Interviewer: The nanobody covers a largely helical face of the flagellar secretion chaperone FliS, where hydrophobic side chains lie among charged ones.

The target is: MNNAFSAYKKQSVTTLTPGEIVVRLYQEAERQLNRASYYIPLKNYEETNKALIKAQDVINALRSCLDMKIPVSKNLDSLYEYFNREIVEANVKKDKAKVDALLPMIAELREAFTEINSMSKEQMEAQEKSAQPAMQEQA

The starting nanobody is: EVQLVESGGGLVQPGRSLTLSCAASGFDINSRIVGWYRQAPGKQRELVAAILDDVSFYADSVKGRFTISRDNAKNSIYLQMNSLRPEDTALYYCAANNYFGGESYWGQGTQVTVSS

Structure prediction before any mutation:
């Protein structure tokens, strides 16, 4: 991993809110890359193209909700730009190896957000315990 | 001054439809991850549906029956709930989360009760 990615992982533990949706977005990107990796050697380029375009859509959704006032967002934005360039090149060349090289990078991001989501779930449960009587009164 | 205000909940019979609305104020919904969560009595809060840009997600239990949408001009998101079942009974929350550190915003919730 490059230094920008390592710095992101360190800051993510201290500054991120629970991100179930972000975890789901990384999972979807991985699913589509795996589909492309499957279809490329089969020469099913219609399905390859569909899968890689969907992966780009997911990466662009992740970019669209970056809060650029948060310092780590610049590093993530650069990383997502890299993913988009590599996906485009992999699609043009039908290059399975370039697709497969992205999977571990996205998996590390997913694992980082999954860990943060677990920690924030514990915090949310503690906060919910203190607020639960008010919510029950509203129901 | 951030608020999320849910509306549209109620008591309905199985098989009927409801539309939930969530109006956001004090922030732009495009700057946050926004979605619907629900919590049934005695259960953990779960993600129901979320929308970012042109990408939407659904829990497996609601896929094909629920549709999330947004209206950027009204700074609002919606949940169309069709073919409602008793197991959909829950308090439904609109939430706005930032996947980088920062404040998560939650509404007070709107009750949906599906009962014959």
């Amino acid at each position: 991993m490059n230094n920008a990615f390592s710095a992101y992982k360190k800051q993510s533990v201290t500054t991120l809110t629970p991100g179930e949706i972000v975890v789901r977005l990384y999972q979807e990107a991985e699913r589509q890359l795996n589909r492309a990796s499957y279809y490329i050697p089969l020469k099913n380029y219609e399905e390859t193209n569909k899968a890689l375009i969907k992966a780009q859509d997911v990466i662009n959704a992740l970019r669209s909700c970056l809060d650029m006032k948060i310092p780590v967002s610049k590093n993530l934005d650069s990383l997502y730009e890299y993913f988009n360039r590599e996906i485009v090149e992999a699609n043009v060349k039908k290059d399975k190896a370039k697709v497969d090289a992205l999977l571990p990078m996205i998996a590390e991001l997913r694992e980082a957000f999954t860990e943060i989501n677990s920690m924030s779930k514990e915090q949310m449960e503690a906060q919910e315990k203190s607020a639960q009587p008010a919510m029950q009164e509203q129901a | 001054e951030v608020q999320l205000v849910e509306s549209g909940g109620g008591l309905v019979q199985p098989g009927r439809s409801l539309t939930l609305s969530c109006a956001a104020s004090g922030f732009d919904i495009n700057s946050r991850i926004v979605g619907w969560y629900r919590q049934a009595p005695g259960k953990q809060r779960e993600l129901v549906a979320a929308i970012l840009d042109d990408v939407s997600f659904y829990a497996d239990s609601v896929k094909g029956r629920f549709t999330i949408s947004r209206d950027n001009a009204k700074n609002s998101i919606y949940l169309q709930m069709n073919s409602l079942r008793p197991e959909d009974t829950a308090l439904y929350y609109c939430a706005a989360n930032n996947y980088f550190g920062g404040e998560s915003y939650w509404g007070q919730g709107t009750q949906v009760t599906v009962s014959s």

Numbering runs sequentially along each chain, with no antibody scheme. How do the two meet?

Designer: Every structure and outcome here is a model's prediction, and no binding has been measured. The binder's I33, L47, A50 and F57 surround target I21, and its CDR2 lies over target A61. From CDR3, Y99 reaches between target V22, L62 and L66, while F100 rests by target I70, V72 and L76.

Interviewer: What happens with L52->A?

Designer: In CDR2, L52 leans on target L25, A61 and C65. The swap is predicted to be advantageous, and this mutant becomes the running best. Alanine only grazes those residues, but the binder shifts, bringing its R45 against target L16 and letting its Y99 hydrogen-bond to target Y80. Less bulk may allow a better seating overall.

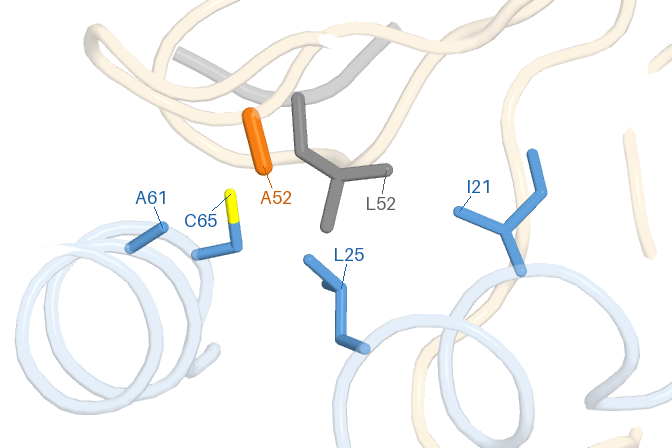
L52->A beside target I21, L25, A61 and C65, with the old side chain gray, the new one orange and target residues blue. Dashes in these pictures mark polar contacts in a single prediction; a bond that most other predictions lack is treated as absent in the text.

Interviewer: And V55->E, in the same loop?

Designer: V55 nestles among target L25, D57, V58 and A61. Glutamate is predicted to be severely damaging, so valine stays. The mutant cannot be placed reliably, leaving no contacts to read. Plausibly, a negative charge is unwelcome on a hydrophobic patch beside the target's acidic D57.

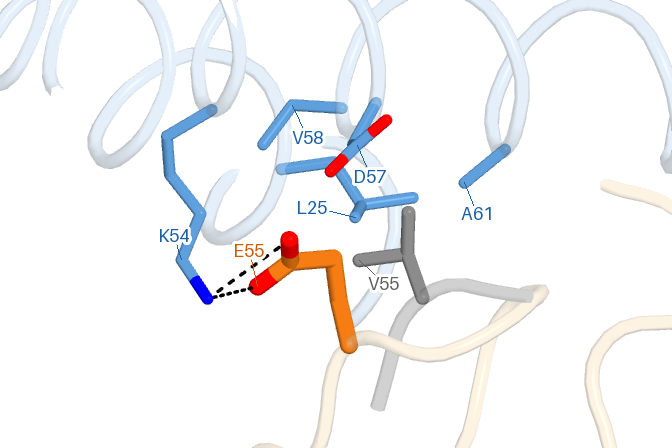
V55->E with target L25, D57, V58 and A61.

Interviewer: What about N97->W + Y99->L in CDR3?

Designer: N97 skims target T17 and P18. Y99 fills a pocket of target V22, L62, C65, L66, Y80 and F113, hydrogen-bonding to Y80 and the L62 backbone. The pair is predicted to be tolerated, without gain, and is not kept. In a shifted pose, tryptophan meets target P18 and I21, while leucine trades tyrosine's hydrogen bonds for a backbone bond to target C65. Lost contacts with target S64 and L16 may offset any benefit.

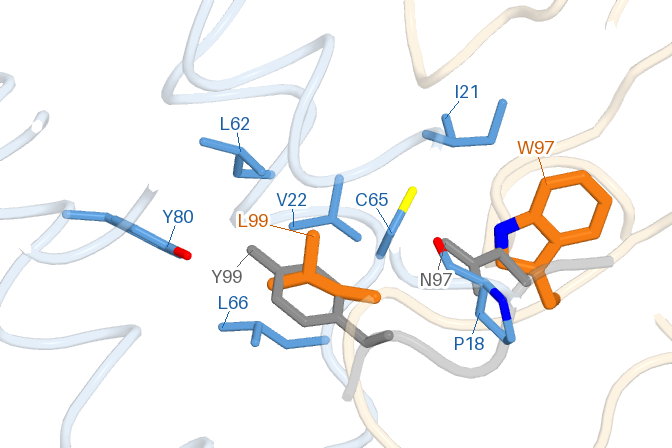
N97->W + Y99->L with target P18, I21, L62, C65 and Y80.

Interviewer: How does D53->H fare?

Designer: D53 in CDR2 touches target A61 and S64. The prediction is neutral, and aspartate remains. Histidine touches the same pair, suggesting that the negative charge matters little here.

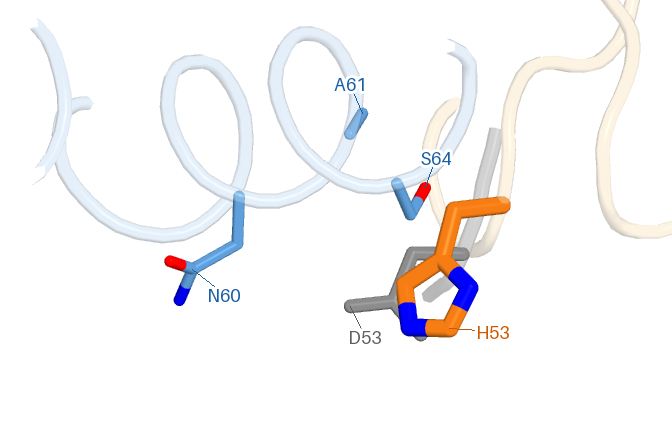
D53->H with target N60, A61 and S64.

Interviewer: What comes of Y99->L + F100->L?

Designer: Y99 occupies its pocket, and F100 lies against target I70, V72, L76 and F113. This mutant is predicted to be advantageous and becomes the running best. The pose shifts: L99 keeps most pocket contacts and bonds backbone to backbone with target C65, while L100 adds target Y8, L66 and S73. Binder N98 meets target D67, though contact with target L16 is lost. Flexible leucines may fit better than rigid rings, but neither swap earns the credit alone.

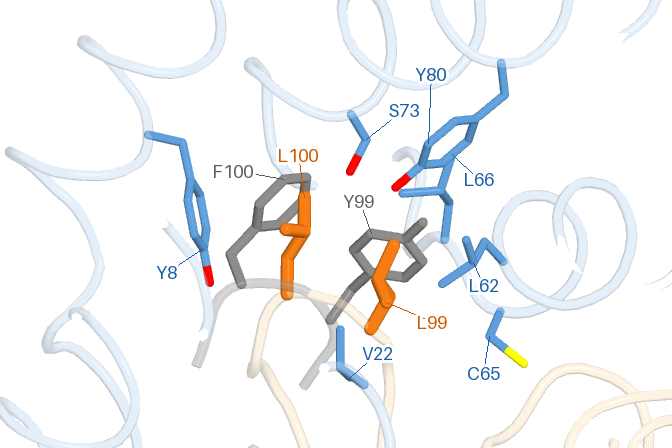
Y99->L + F100->L with target Y8, V22, C65, L66 and S73.

Interviewer: And N97->F?

Designer: Binder N97 now rests on target T17. Phenylalanine is predicted to be advantageous and is carried forward. Its ring lies against target P18, although binder L100 loses target L66, I70 and S73. Aromatic rings often pair well with proline, which may outweigh that loss.

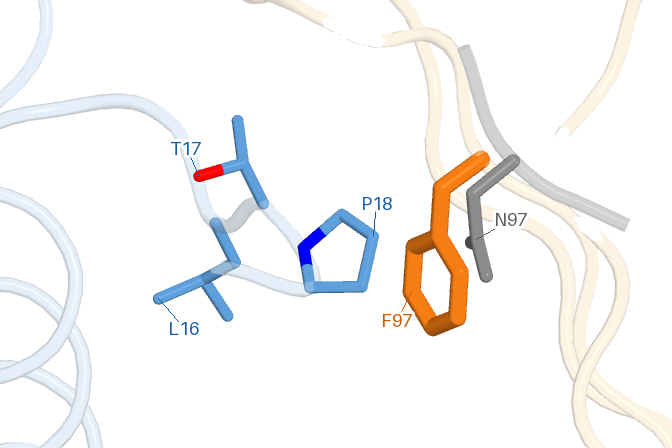
N97->F with target L16, T17 and P18.

Interviewer: What does L100->T + G101->S do?

Designer: Here binder L100 contacts target Y8 and F113, and G101 brushes target Y8 and T17. Together the swaps are predicted to be damaging, and both are dropped. The binder moves, with T100 hydrogen-bonding to target S73 and the D67 backbone, and S101 grazing target I70. Binder R32 gains a salt bridge to target D67, but L99 loses its backbone bond to target C65. The new polar contacts apparently fail to repay what is lost.

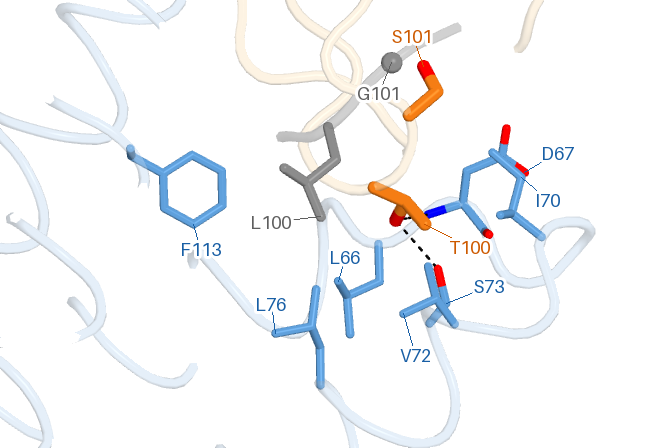
L100->T + G101->S with target D67, I70, S73 and F113.

Interviewer: Back in CDR2, what about V55->H?

Designer: Valine still sits among target L25, D57, V58 and A61. The predicted effect is damaging, so the running best stands. Histidine keeps only L25 and V58. Binder L47 also loses target E20, and the backbone of binder Y58 loses a hydrogen bond to target R24. As with glutamate, a larger, more polar side chain seems a poor fit.

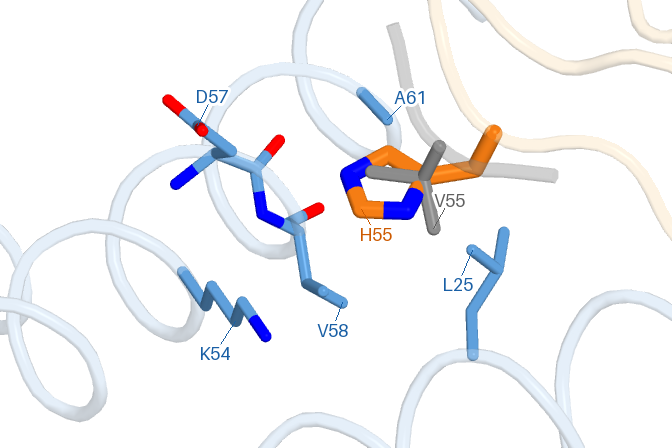
V55->H with target L25, D57, V58 and A61.

Interviewer: And nearby F57->D?

Designer: The binder's ring covers target R24 and L25. Replacing it is predicted to be damaging, and phenylalanine stays. Aspartate forms a salt bridge with target R24 and touches I21, but gives up L25, while binder K63 ends up near that same positive arginine. An exposed salt bridge probably cannot replace the hydrophobic cover.

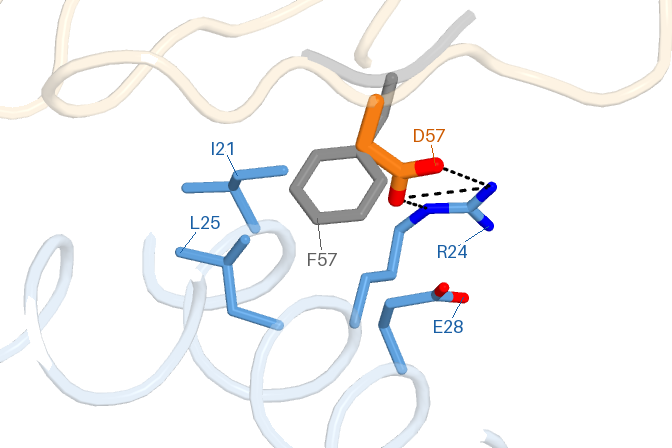
F57->D with target I21, R24, L25 and E28.

Interviewer: How about L99->V + L100->H + G102->N?

Designer: In the binder, L99 holds the pocket, L100 touches target Y8 and F113, and G102 just reaches target D67 and I70. The trio is predicted to be tolerated but is not adopted. Valine keeps the backbone bond while losing target Y80, histidine hydrogen-bonds to target Y8 and S73, and asparagine meets target I70. Binder E103 approaches the like-charged target D67, so gains and costs may cancel.

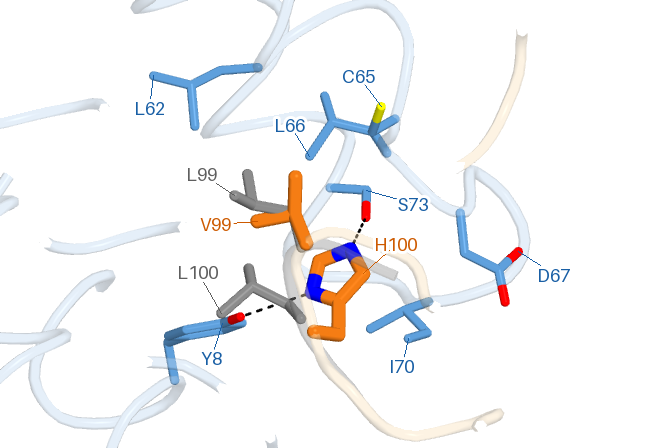
L99->V + L100->H with target Y8, L62, C65 and S73.

Interviewer: What follows from S104->D?

Designer: S104 in CDR3 makes only glancing contact with target L16. Aspartate is predicted to be damaging and is discarded. It scarcely reaches target P18. Elsewhere binder F97 gains target I21, while binder L47 and L100 lose target E20 and Y8, respectively. The local contacts offer no clear explanation.

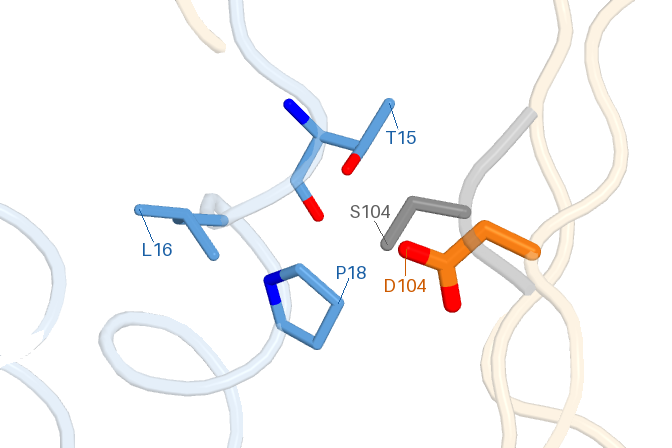
S104->D with target T15, L16 and P18.

Interviewer: And R32->Y + N98->Q + G101->S?

Designer: R32 in CDR1 grazes target C65. In CDR3, N98 touches target D67, and G101 brushes target Y8 and T17. The combination is predicted to be advantageous, giving a new running best. Y32 remains peripheral, Q98 spans target L66 and D67, and S101 also meets D67. Binder L99 adds a backbone bond to target D67, and L100 regains target L66 and S73. A closer fit along this target loop is the likely reason, though no single swap is isolated.

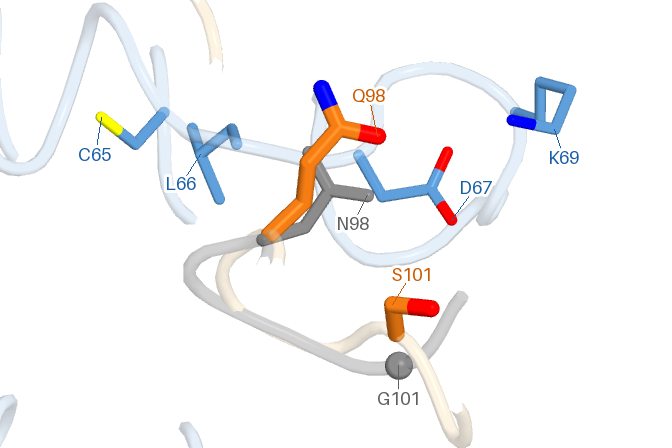
N98->Q + G101->S with target C65, L66, D67 and K69, the old binder overlaid on the new pose.

Interviewer: What if that is followed by Y32->L?

Designer: Binder Y32 has only a light touch on target C65. Leucine is predicted to make no real difference, so tyrosine remains. Its contact is just as faint, suggesting that this position contributes little directly.

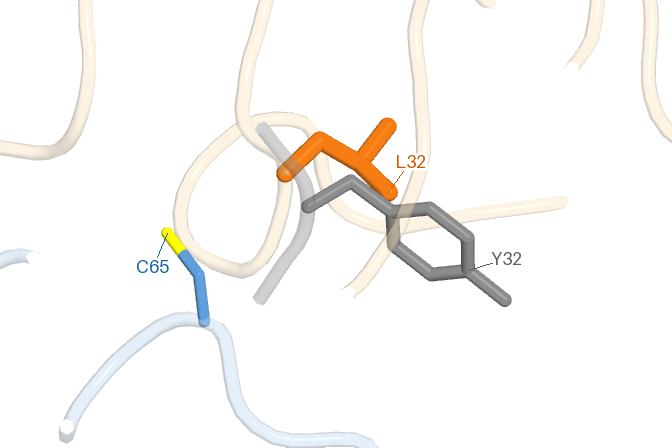
Y32->L with target C65.

Interviewer: How does D53->G + D54->S turn out?

Designer: In CDR2, D53 rests on target A61, and D54 has no lasting partner. Removing both charges is predicted to be tolerated, leaving the running best unchanged. Glycine skims target A61 and S64, and serine skims target D57. Neither aspartate appears essential.

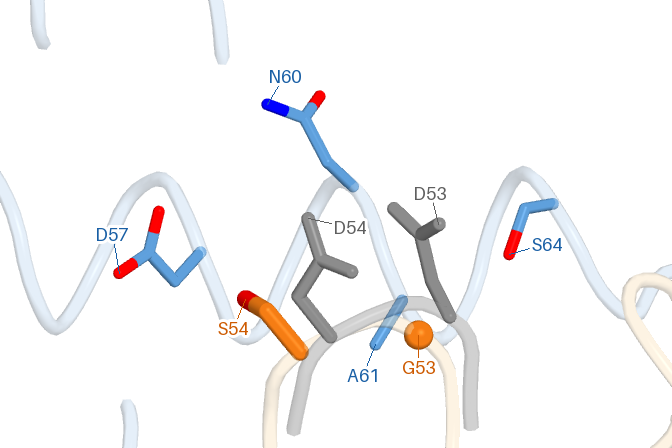
D53->G + D54->S with target D57, N60, A61 and S64.

Interviewer: And L100->W?

Designer: Binder L100 lies among target L66, V72, S73, L76 and F113. Tryptophan is predicted to be damaging, so leucine is retained. The ring keeps L76 and F113, reaches target F5, Y8 and I116, and hydrogen-bonds to target Y26. However, binder L99 loses its backbone bond to target D67. Accommodating the bulk may pull CDR3 away from that loop.

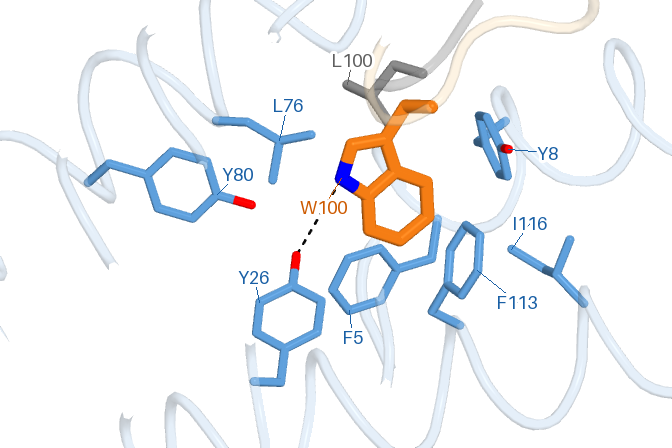
L100->W with target F5, Y8, Y26, L76, F113 and I116.

Interviewer: What about V34->M + D54->S + E103->L?

Designer: None of these binder residues, one from each CDR, touches the target consistently. The mutant is predicted to be neutral and is not kept. M34 stays clear, while S54 and L103 merely brush target D57 and T14, respectively, probably too lightly to matter.

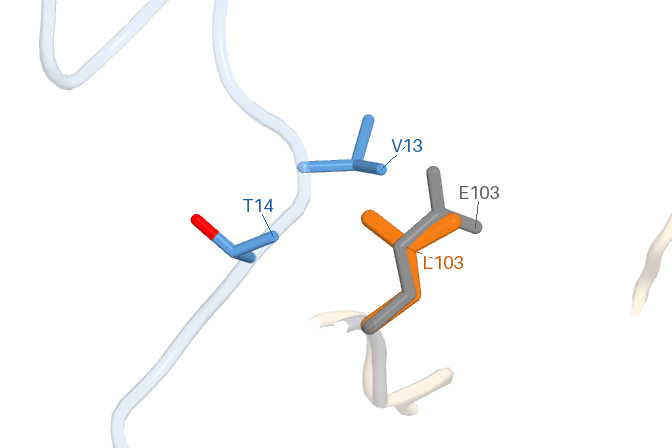
E103->L with target V13 and T14.

Interviewer: Which design comes out best overall?

Designer: The one carrying R32->Y + L52->A + N97->F + N98->Q + Y99->L + F100->L + G101->S. It is predicted to be far better than the start, with a confidently modelled interface.

Its sequence is: EVQLVESGGGLVQPGRSLTLSCAASGFDINSYIVGWYRQAPGKQRELVAAIADDVSFYADSVKGRFTISRDNAKNSIYLQMNSLRPEDTALYYCAAFQLLSGESYWGQGTQVTVSS

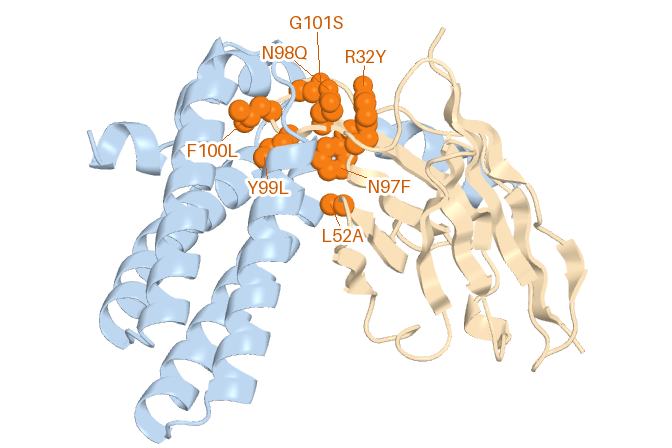
The final complex, with the target pale blue, the binder pale orange and side chains that differ from the start as orange spheres.

Interviewer: So what does this target want from a binder?

Designer: The predictions favor well-fitted hydrophobic side chains, supported by backbone hydrogen bonds. In CDR3, that means phenylalanine at 97 over target P18, I21 and V22, and an aliphatic residue at 99 in the pocket around target L62 and L66, its backbone paired with target C65 and D67. Leucine suits position 100, against target V72, L76 and F113, while the binder's polar Q98 and S101 lie along target D67.

In CDR2, they favor a small residue at 52, compact valine at 55 and a ring at 57 over target R24 and L25, with binder I33, L47 and A50 enclosing target I21. Binder positions 32, 53 and 54 look more permissive.

They disfavor large polar residues at binder position 55, aspartate at 57 or 104, and tryptophan at 100, as well as threonine there paired with serine at 101. A new salt bridge or side-chain hydrogen bond appears a poor trade when it costs hydrophobic cover or backbone pairing.